Q: One glutamate, in a loop of an SMI1/KNR4 family protein, is surrounded by residues of a 90-residue minibinder. That protein is the target, and its sequence, possibly a single domain, is: MTSTDGREFPAALAAALVVPFDYDDGDGVDFEPFRAFLAAEDTTDWFRAWTGNPQLTGDAFRVFGQNGAGGYAAFWLVRPGRPLADQPVVVLGSEGETGVVARSLGDLLWLLAGGFGPWEAATDSEPDWTPRPNEAFAAVARKFAPGQELSASEVIAQAAREFPDVDDTIMGTSSGNAEGPAPGTKHGAGPSLLGGCQGRRTTAGECSRPAGPSGPA

The starting binder, our first reference, is: MRYRIFFRRNGEVEEVNAALLFGSNVLTPEEAVEILIELRRETGRNIRLALLAAAYEAGESAEDLLASYREGNERRDRRGEPSLIWIEEV

Modelled complex:
């Protein structure tokens, strides 16, 4: 049954997520909150579909919303024994992007107050995009995170500084051996559709790699 | 409708080479969906392709899936996160 997974939002998050996020025809904030953290089964199913790896679980994540492209925002339970409010917030992009956007729930509240949703925090700004400070979120942040006020740019910078290798680390906290996602070395699907060295699942595109770790065949 | 499929690699746009499978890079809807499904296996984490594959297996039409996939390409473009793989109607 649902509802018994302990997936209710903490009070501060619940207060923030009832404030409307204004998409403004794509010029605002692209975020659609859930009413509770995504159920454990659904979180694991999403992670397995996203990675193509049926050995992974989503147990280290508490997903609280999505963007219009189908990516998820989540608390990442990376700090053992710490409450959810002390865990960092990450985005898991629909095409494999990962990013950390806040070190804690309190930092998330001040990020939202600054007019950033999770994806606006995780991506470079478009030339014409300007954050719009949001007094409704600021009121929530003052109530639940007094004395933690930071600008949105400070929230983002501090999160990135603490988690500089988020993509590598996130994959390592999924259960099982995170021996890389099932890479391009698959069943015999026929010739590679991306040409060149793409059979090794490289984004370098060139067959000549620096002396980095070459993937298996 | 017919489609071409493109990808971005190292900042450069290239066209997916489907000629060995279908004799042309100008694809019917069904051929384009089959190529997108194969590309998931080559590109790693992509929930949009994973969901497209599941929906196609469940019997949804290729044209509807391609329209939805293109809408997602446009949405990502609007937000400054262009897709690594996209389709263009010919």

How do they meet?

A: The glutamate is the target's E95, contacted by binder N46, R48, R76, S83 and L84. The binder also covers the target's W50 region, reaches its G26 loop, and lays helix 1 against its L193 and L194. Every structure and binding effect here is calculated, and none is measured.

Q: In what direction, if any, would F7M+E38P move binding?

A: Downward, by prediction. Binder F7, in strand 1, loses the target's L194, and E38, in helix 1, loses L193. Binder R9, I35 and L39 also give up contacts with these leucines. Proline probably disturbs the helix, though neither substitution is tested alone.

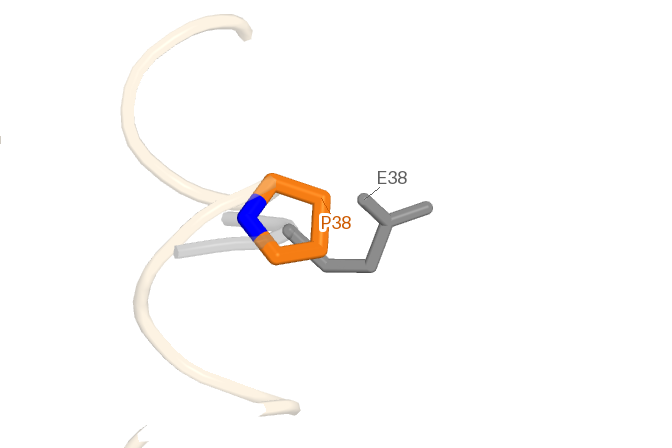
E38P with the old binder overlaid on the new pose, old side chain gray and new orange; target residues, blue in close-ups, are too distant to appear. Here and below, any dashes link polar atoms that lie close in one sampled model; the text goes by what most predictions agree on, which may be fewer bonds.

Q: Should I expect V16I to boost binding?

A: No, expect no real change. This loop valine only grazes the target's L193 and L194. The larger isoleucine rests against L193, but the extra contact apparently adds little.

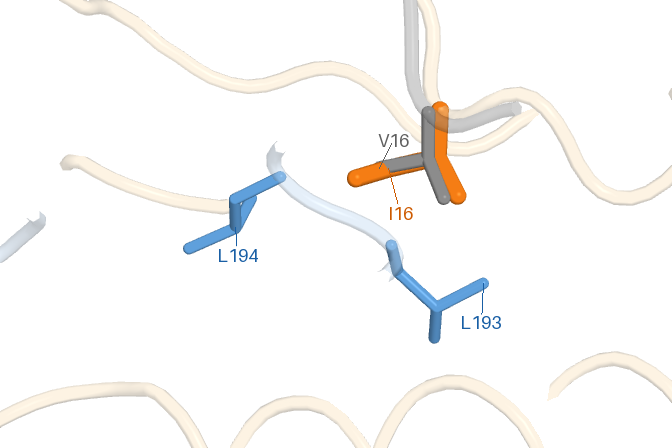
V16I beside target L193 and L194.

Q: How would N17R change the interaction?

A: It likely wouldn't change it. This loop position keeps its backbone hydrogen bond to the target's L193. Arginine adds a bond to the S192 backbone and contact with L193 and G195, without predicted benefit.

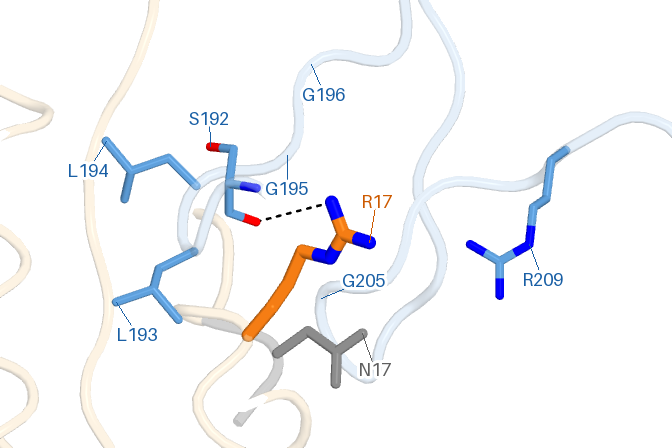
N17R near target S192, L193, L194 and G195.

Q: Evaluate N10Q+R41Y against the reference.

A: It probably underperforms. Loop position 10 has no lasting target contact either way. In helix 1, tyrosine lies against the target's H187, which arginine only brushed. However, the binder shifts, its R40 loses a hydrogen bond to the target's A49 backbone, and its R78 leaves target G26. Those losses may outweigh the gain.

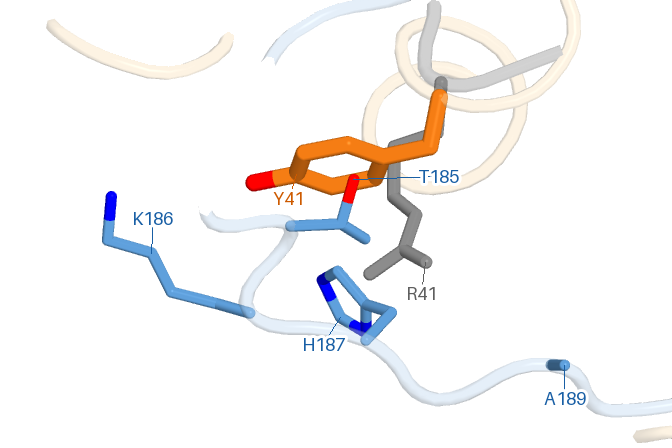
R41Y near target K186 and H187.

Q: Which way would R78L+I85R move binding?

A: Downward, in the prediction. Leucine in helix 3 preserves the contact with target G26, while position 85, in strand 3, remains at the fringe of target E95. The binder moves, but the contacts don't explain the decline.

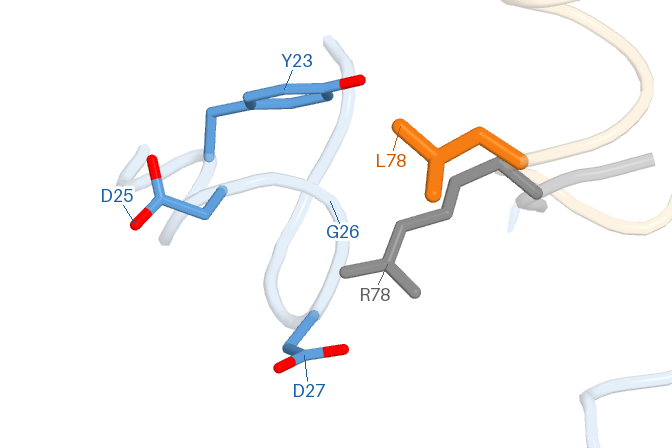
R78L near target Y23, D25 and G26.

Q: Should I expect a boost from R40E?

A: No, expect a large decline. From helix 1, arginine donates a hydrogen bond to the target's A49 backbone, which glutamate cannot do. Nearby, binder N46 loses its backbone bond to target W50, although R45 gains one while leaving target T51. The charge reversal seems to unsettle this whole patch.

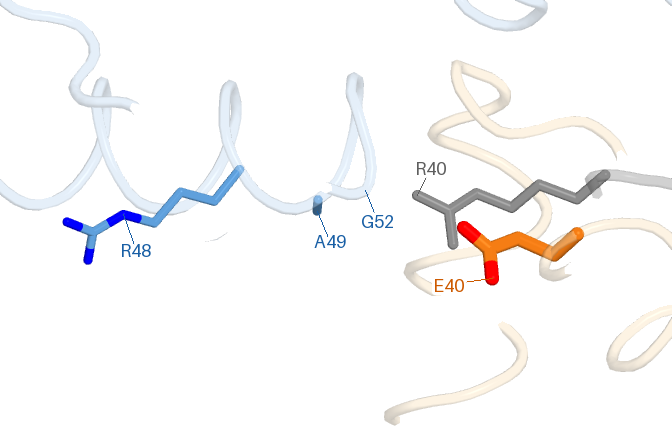
R40E near target R48, A49 and G52.

Q: How would L39I change the interaction?

A: It likely wouldn't. Both side chains nestle against the target's L193 and L194 from helix 1, suggesting that either hydrophobic shape serves.

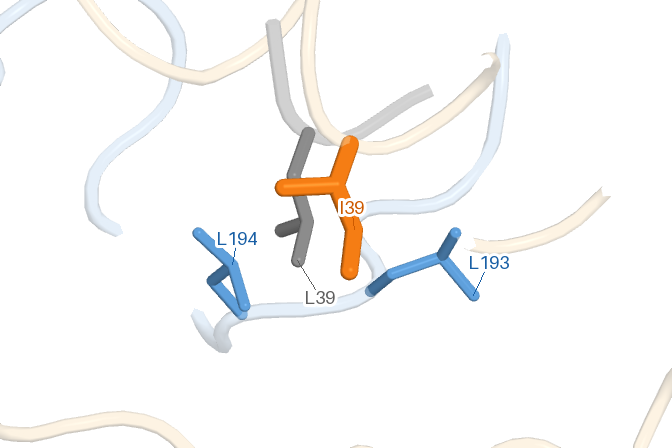
L39I beside target L193 and L194.

Q: How does E38R+I85K compare with the reference?

A: It is predicted to underperform badly. Arginine at 38 loses the target's L193, and lysine at 85 still only skims E95. Binder R79 gains a salt bridge to target D30 but loses its bonds to the G26 and G28 backbones. Both declining pairs that alter E38 lose its L193 contact, though neither isolates that position.

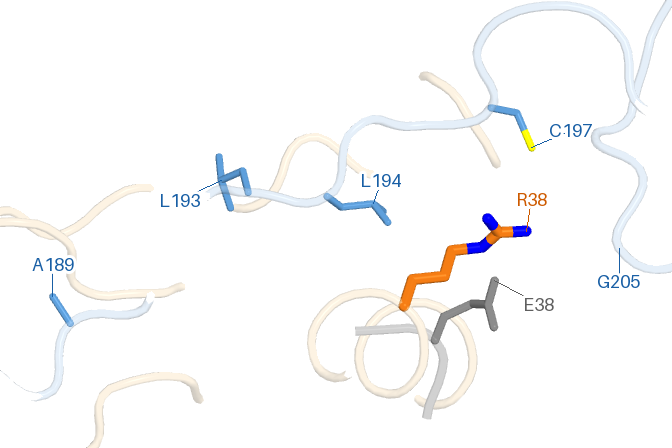
E38R with target L193 and L194.

Q: In what direction would Y69H+S83L move binding?

A: Downward, as modelled. Position 69, in helix 3, stays clear of the target. Loop residue S83 hydrogen-bonds to target E95, and leucine has no hydroxyl to do so. Binder L84 also loses its backbone bond to E95, and R9 its bond to target L194. These losses plausibly contribute, although Y69H could matter too.

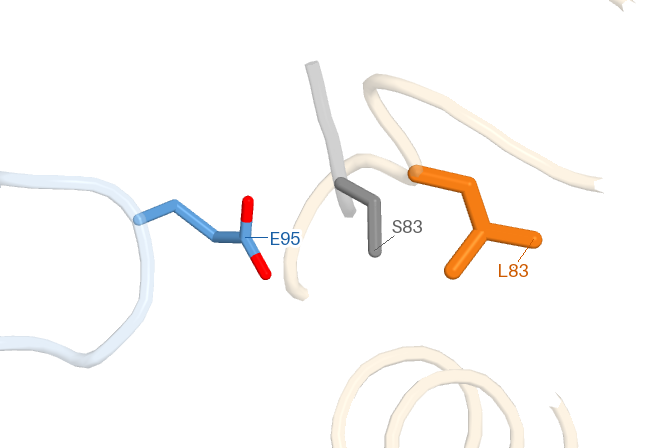
S83L near target E95.

Q: Should I expect R41Q+R79K to boost binding?

A: Yes, a boost is likely, and this mutant becomes the reference. Glutamine at 41 only brushes the target's K186. Lysine at 79, in helix 3, keeps arginine's salt bridge to target E120, its bonds to the G26 and G28 backbones and its contact with D30, and now also presses against G26. The slimmer cation may fit this acidic site better, but the credit belongs to the pair.

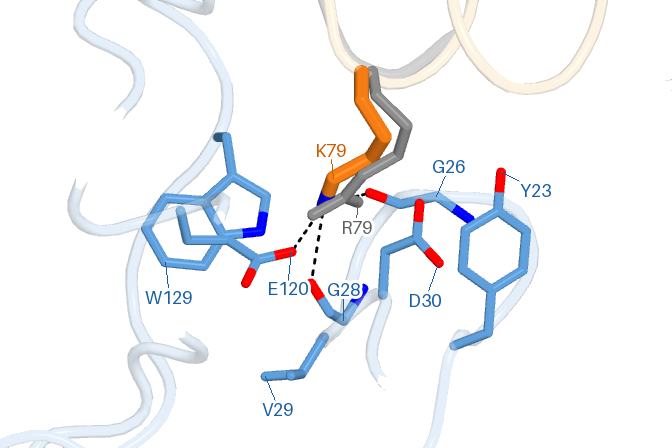
R79K among target G26, G28, D30 and E120.

Q: How would R45L change the interaction?

A: It is predicted to weaken it. This loop arginine lies along the target's W50, T51 and G96, hydrogen-bonds to G96 and forms a salt bridge with D167. Leucine touches T51, G96 and M171 but loses W50 and the polar links, which hydrophobic contact apparently cannot replace.

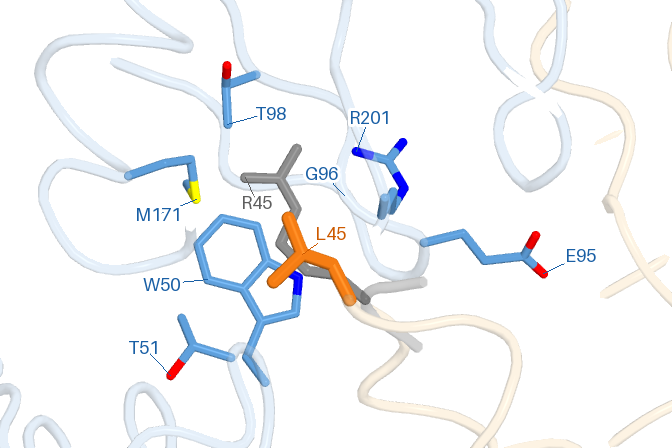
R45L near target W50, T51, G96 and M171.

Q: Evaluate L84W against the reference.

A: It probably matches it. The loop's bond to target E95 comes from the binder backbone, so it survives. Tryptophan adds contact with target E95 and L194, to no evident advantage.

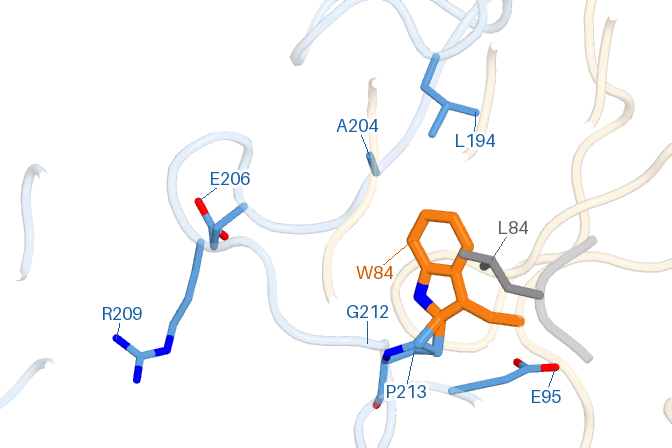
L84W near target E95 and L194.

Q: Which way would R40Q+K79R move binding?

A: Sharply downward, by prediction. Arginine returns to 79 with the same polar partners as lysine. R40 has no stable target contact in this reference, and glutamine only grazes target A49. Yet binder R45 loses target T51, and N46 its bond to W50, just as with R40E. That echo points toward position 40, without separating the two substitutions.

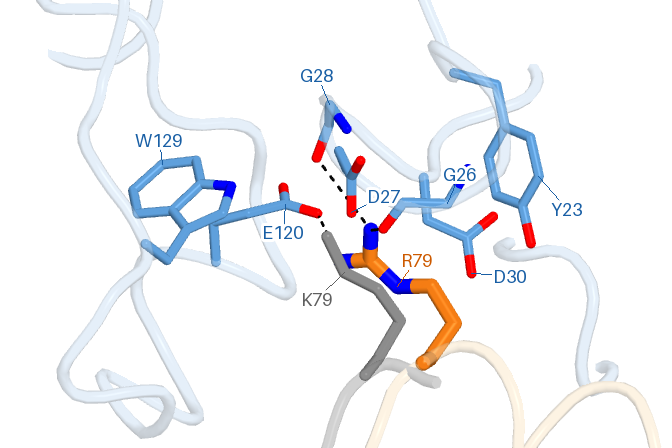
K79R among target Y23, G26, G28, D30 and E120.

Q: Should I expect N46H to boost binding?

A: Yes, a boost is likely, and it joins R41Q+R79K in the reference. Like asparagine, this loop histidine makes a backbone bond to target W50 and lies against E95. The binder shifts, and its R40 now bonds to the W50 backbone, so the benefit may come indirectly from better seating.

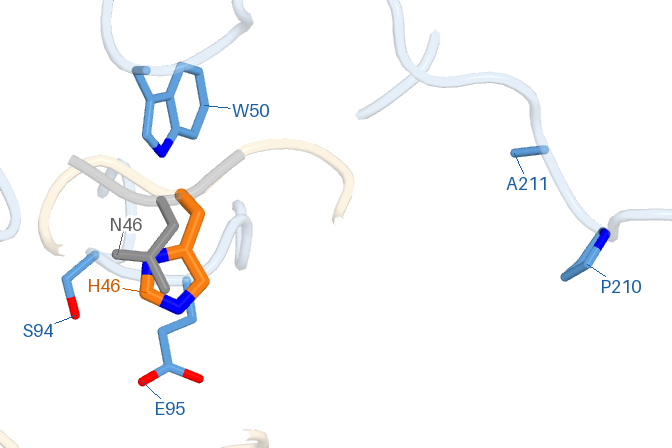
N46H near target W50, S94 and E95.

Q: How would R40M+N73Y change the interaction?

A: It is predicted to weaken it greatly, and no reliable binding arrangement emerges. In the reference, R40 bonds to the target's A49 and W50 backbones, which methionine's side chain cannot do. N73, in helix 3, only skirts target E95. The lost arginine is a plausible cause, but the bulky tyrosine may contribute.

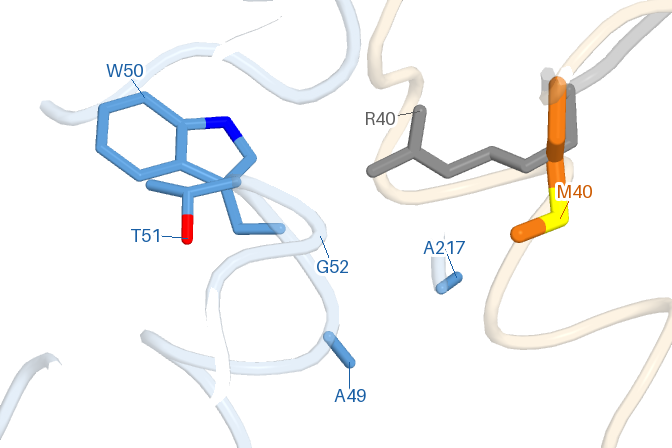
R40M overlaid on the earlier design's pose, near target A49 and W50.

Q: How does R78E compare with the reference?

A: It probably matches it, so the reference stands. Here arginine only brushes the target's Y23, D25 and E126. Glutamate hydrogen-bonds to Y23, while binder R48 loses contact with target S94, perhaps an even trade.

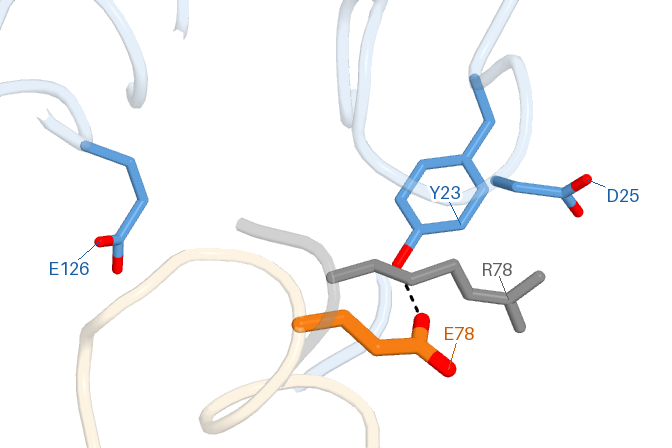
R78E near target Y23, D25 and E126.

Q: Which design comes out best overall?

A: The one carrying R41Q+N46H+R79K, which is predicted to bind far better than the start, with a confidently modelled interface.

Its sequence is: MRYRIFFRRNGEVEEVNAALLFGSNVLTPEEAVEILIELRQETGRHIRLALLAAAYEAGESAEDLLASYREGNERRDRKGEPSLIWIEEV

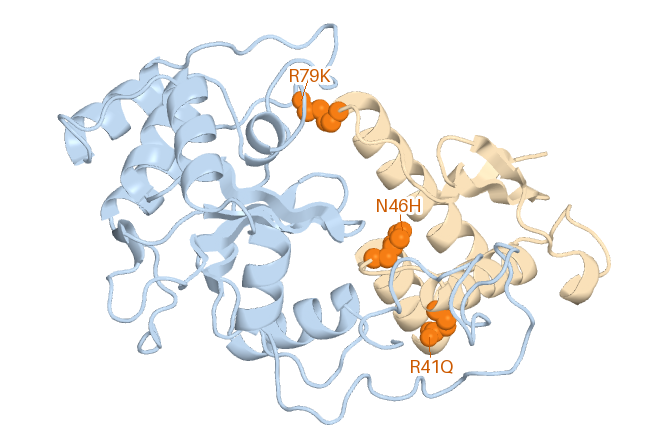
The final complex, target pale blue and binder pale orange, with side chains that differ from the start as orange spheres.

Q: What does this target want from a binder?

A: The predictions favor positive charges and hydrogen-bond donors facing its acids and exposed backbone. That means binder R40 at target A49 and W50, R45 at G96 and D167, and K79, paired with Q41, reaching G26, G28 and E120. Around target E95, they favor histidine at binder 46 and keeping S83. Binder R48 and R76 supply salt bridges there, and I47 lies against target W46 and W50, though these three go untested.

The target's L193 and L194 are covered by binder F7, I35, E38, E42 and either leucine or isoleucine at 39. Extra bulk at binder 16, 17 or 84 brings no predicted gain. The predictions argue most against replacing R40 or making position 45 hydrophobic, and, from paired substitutions only, against proline or arginine at 38, leucine at 83 and a positive charge at 85.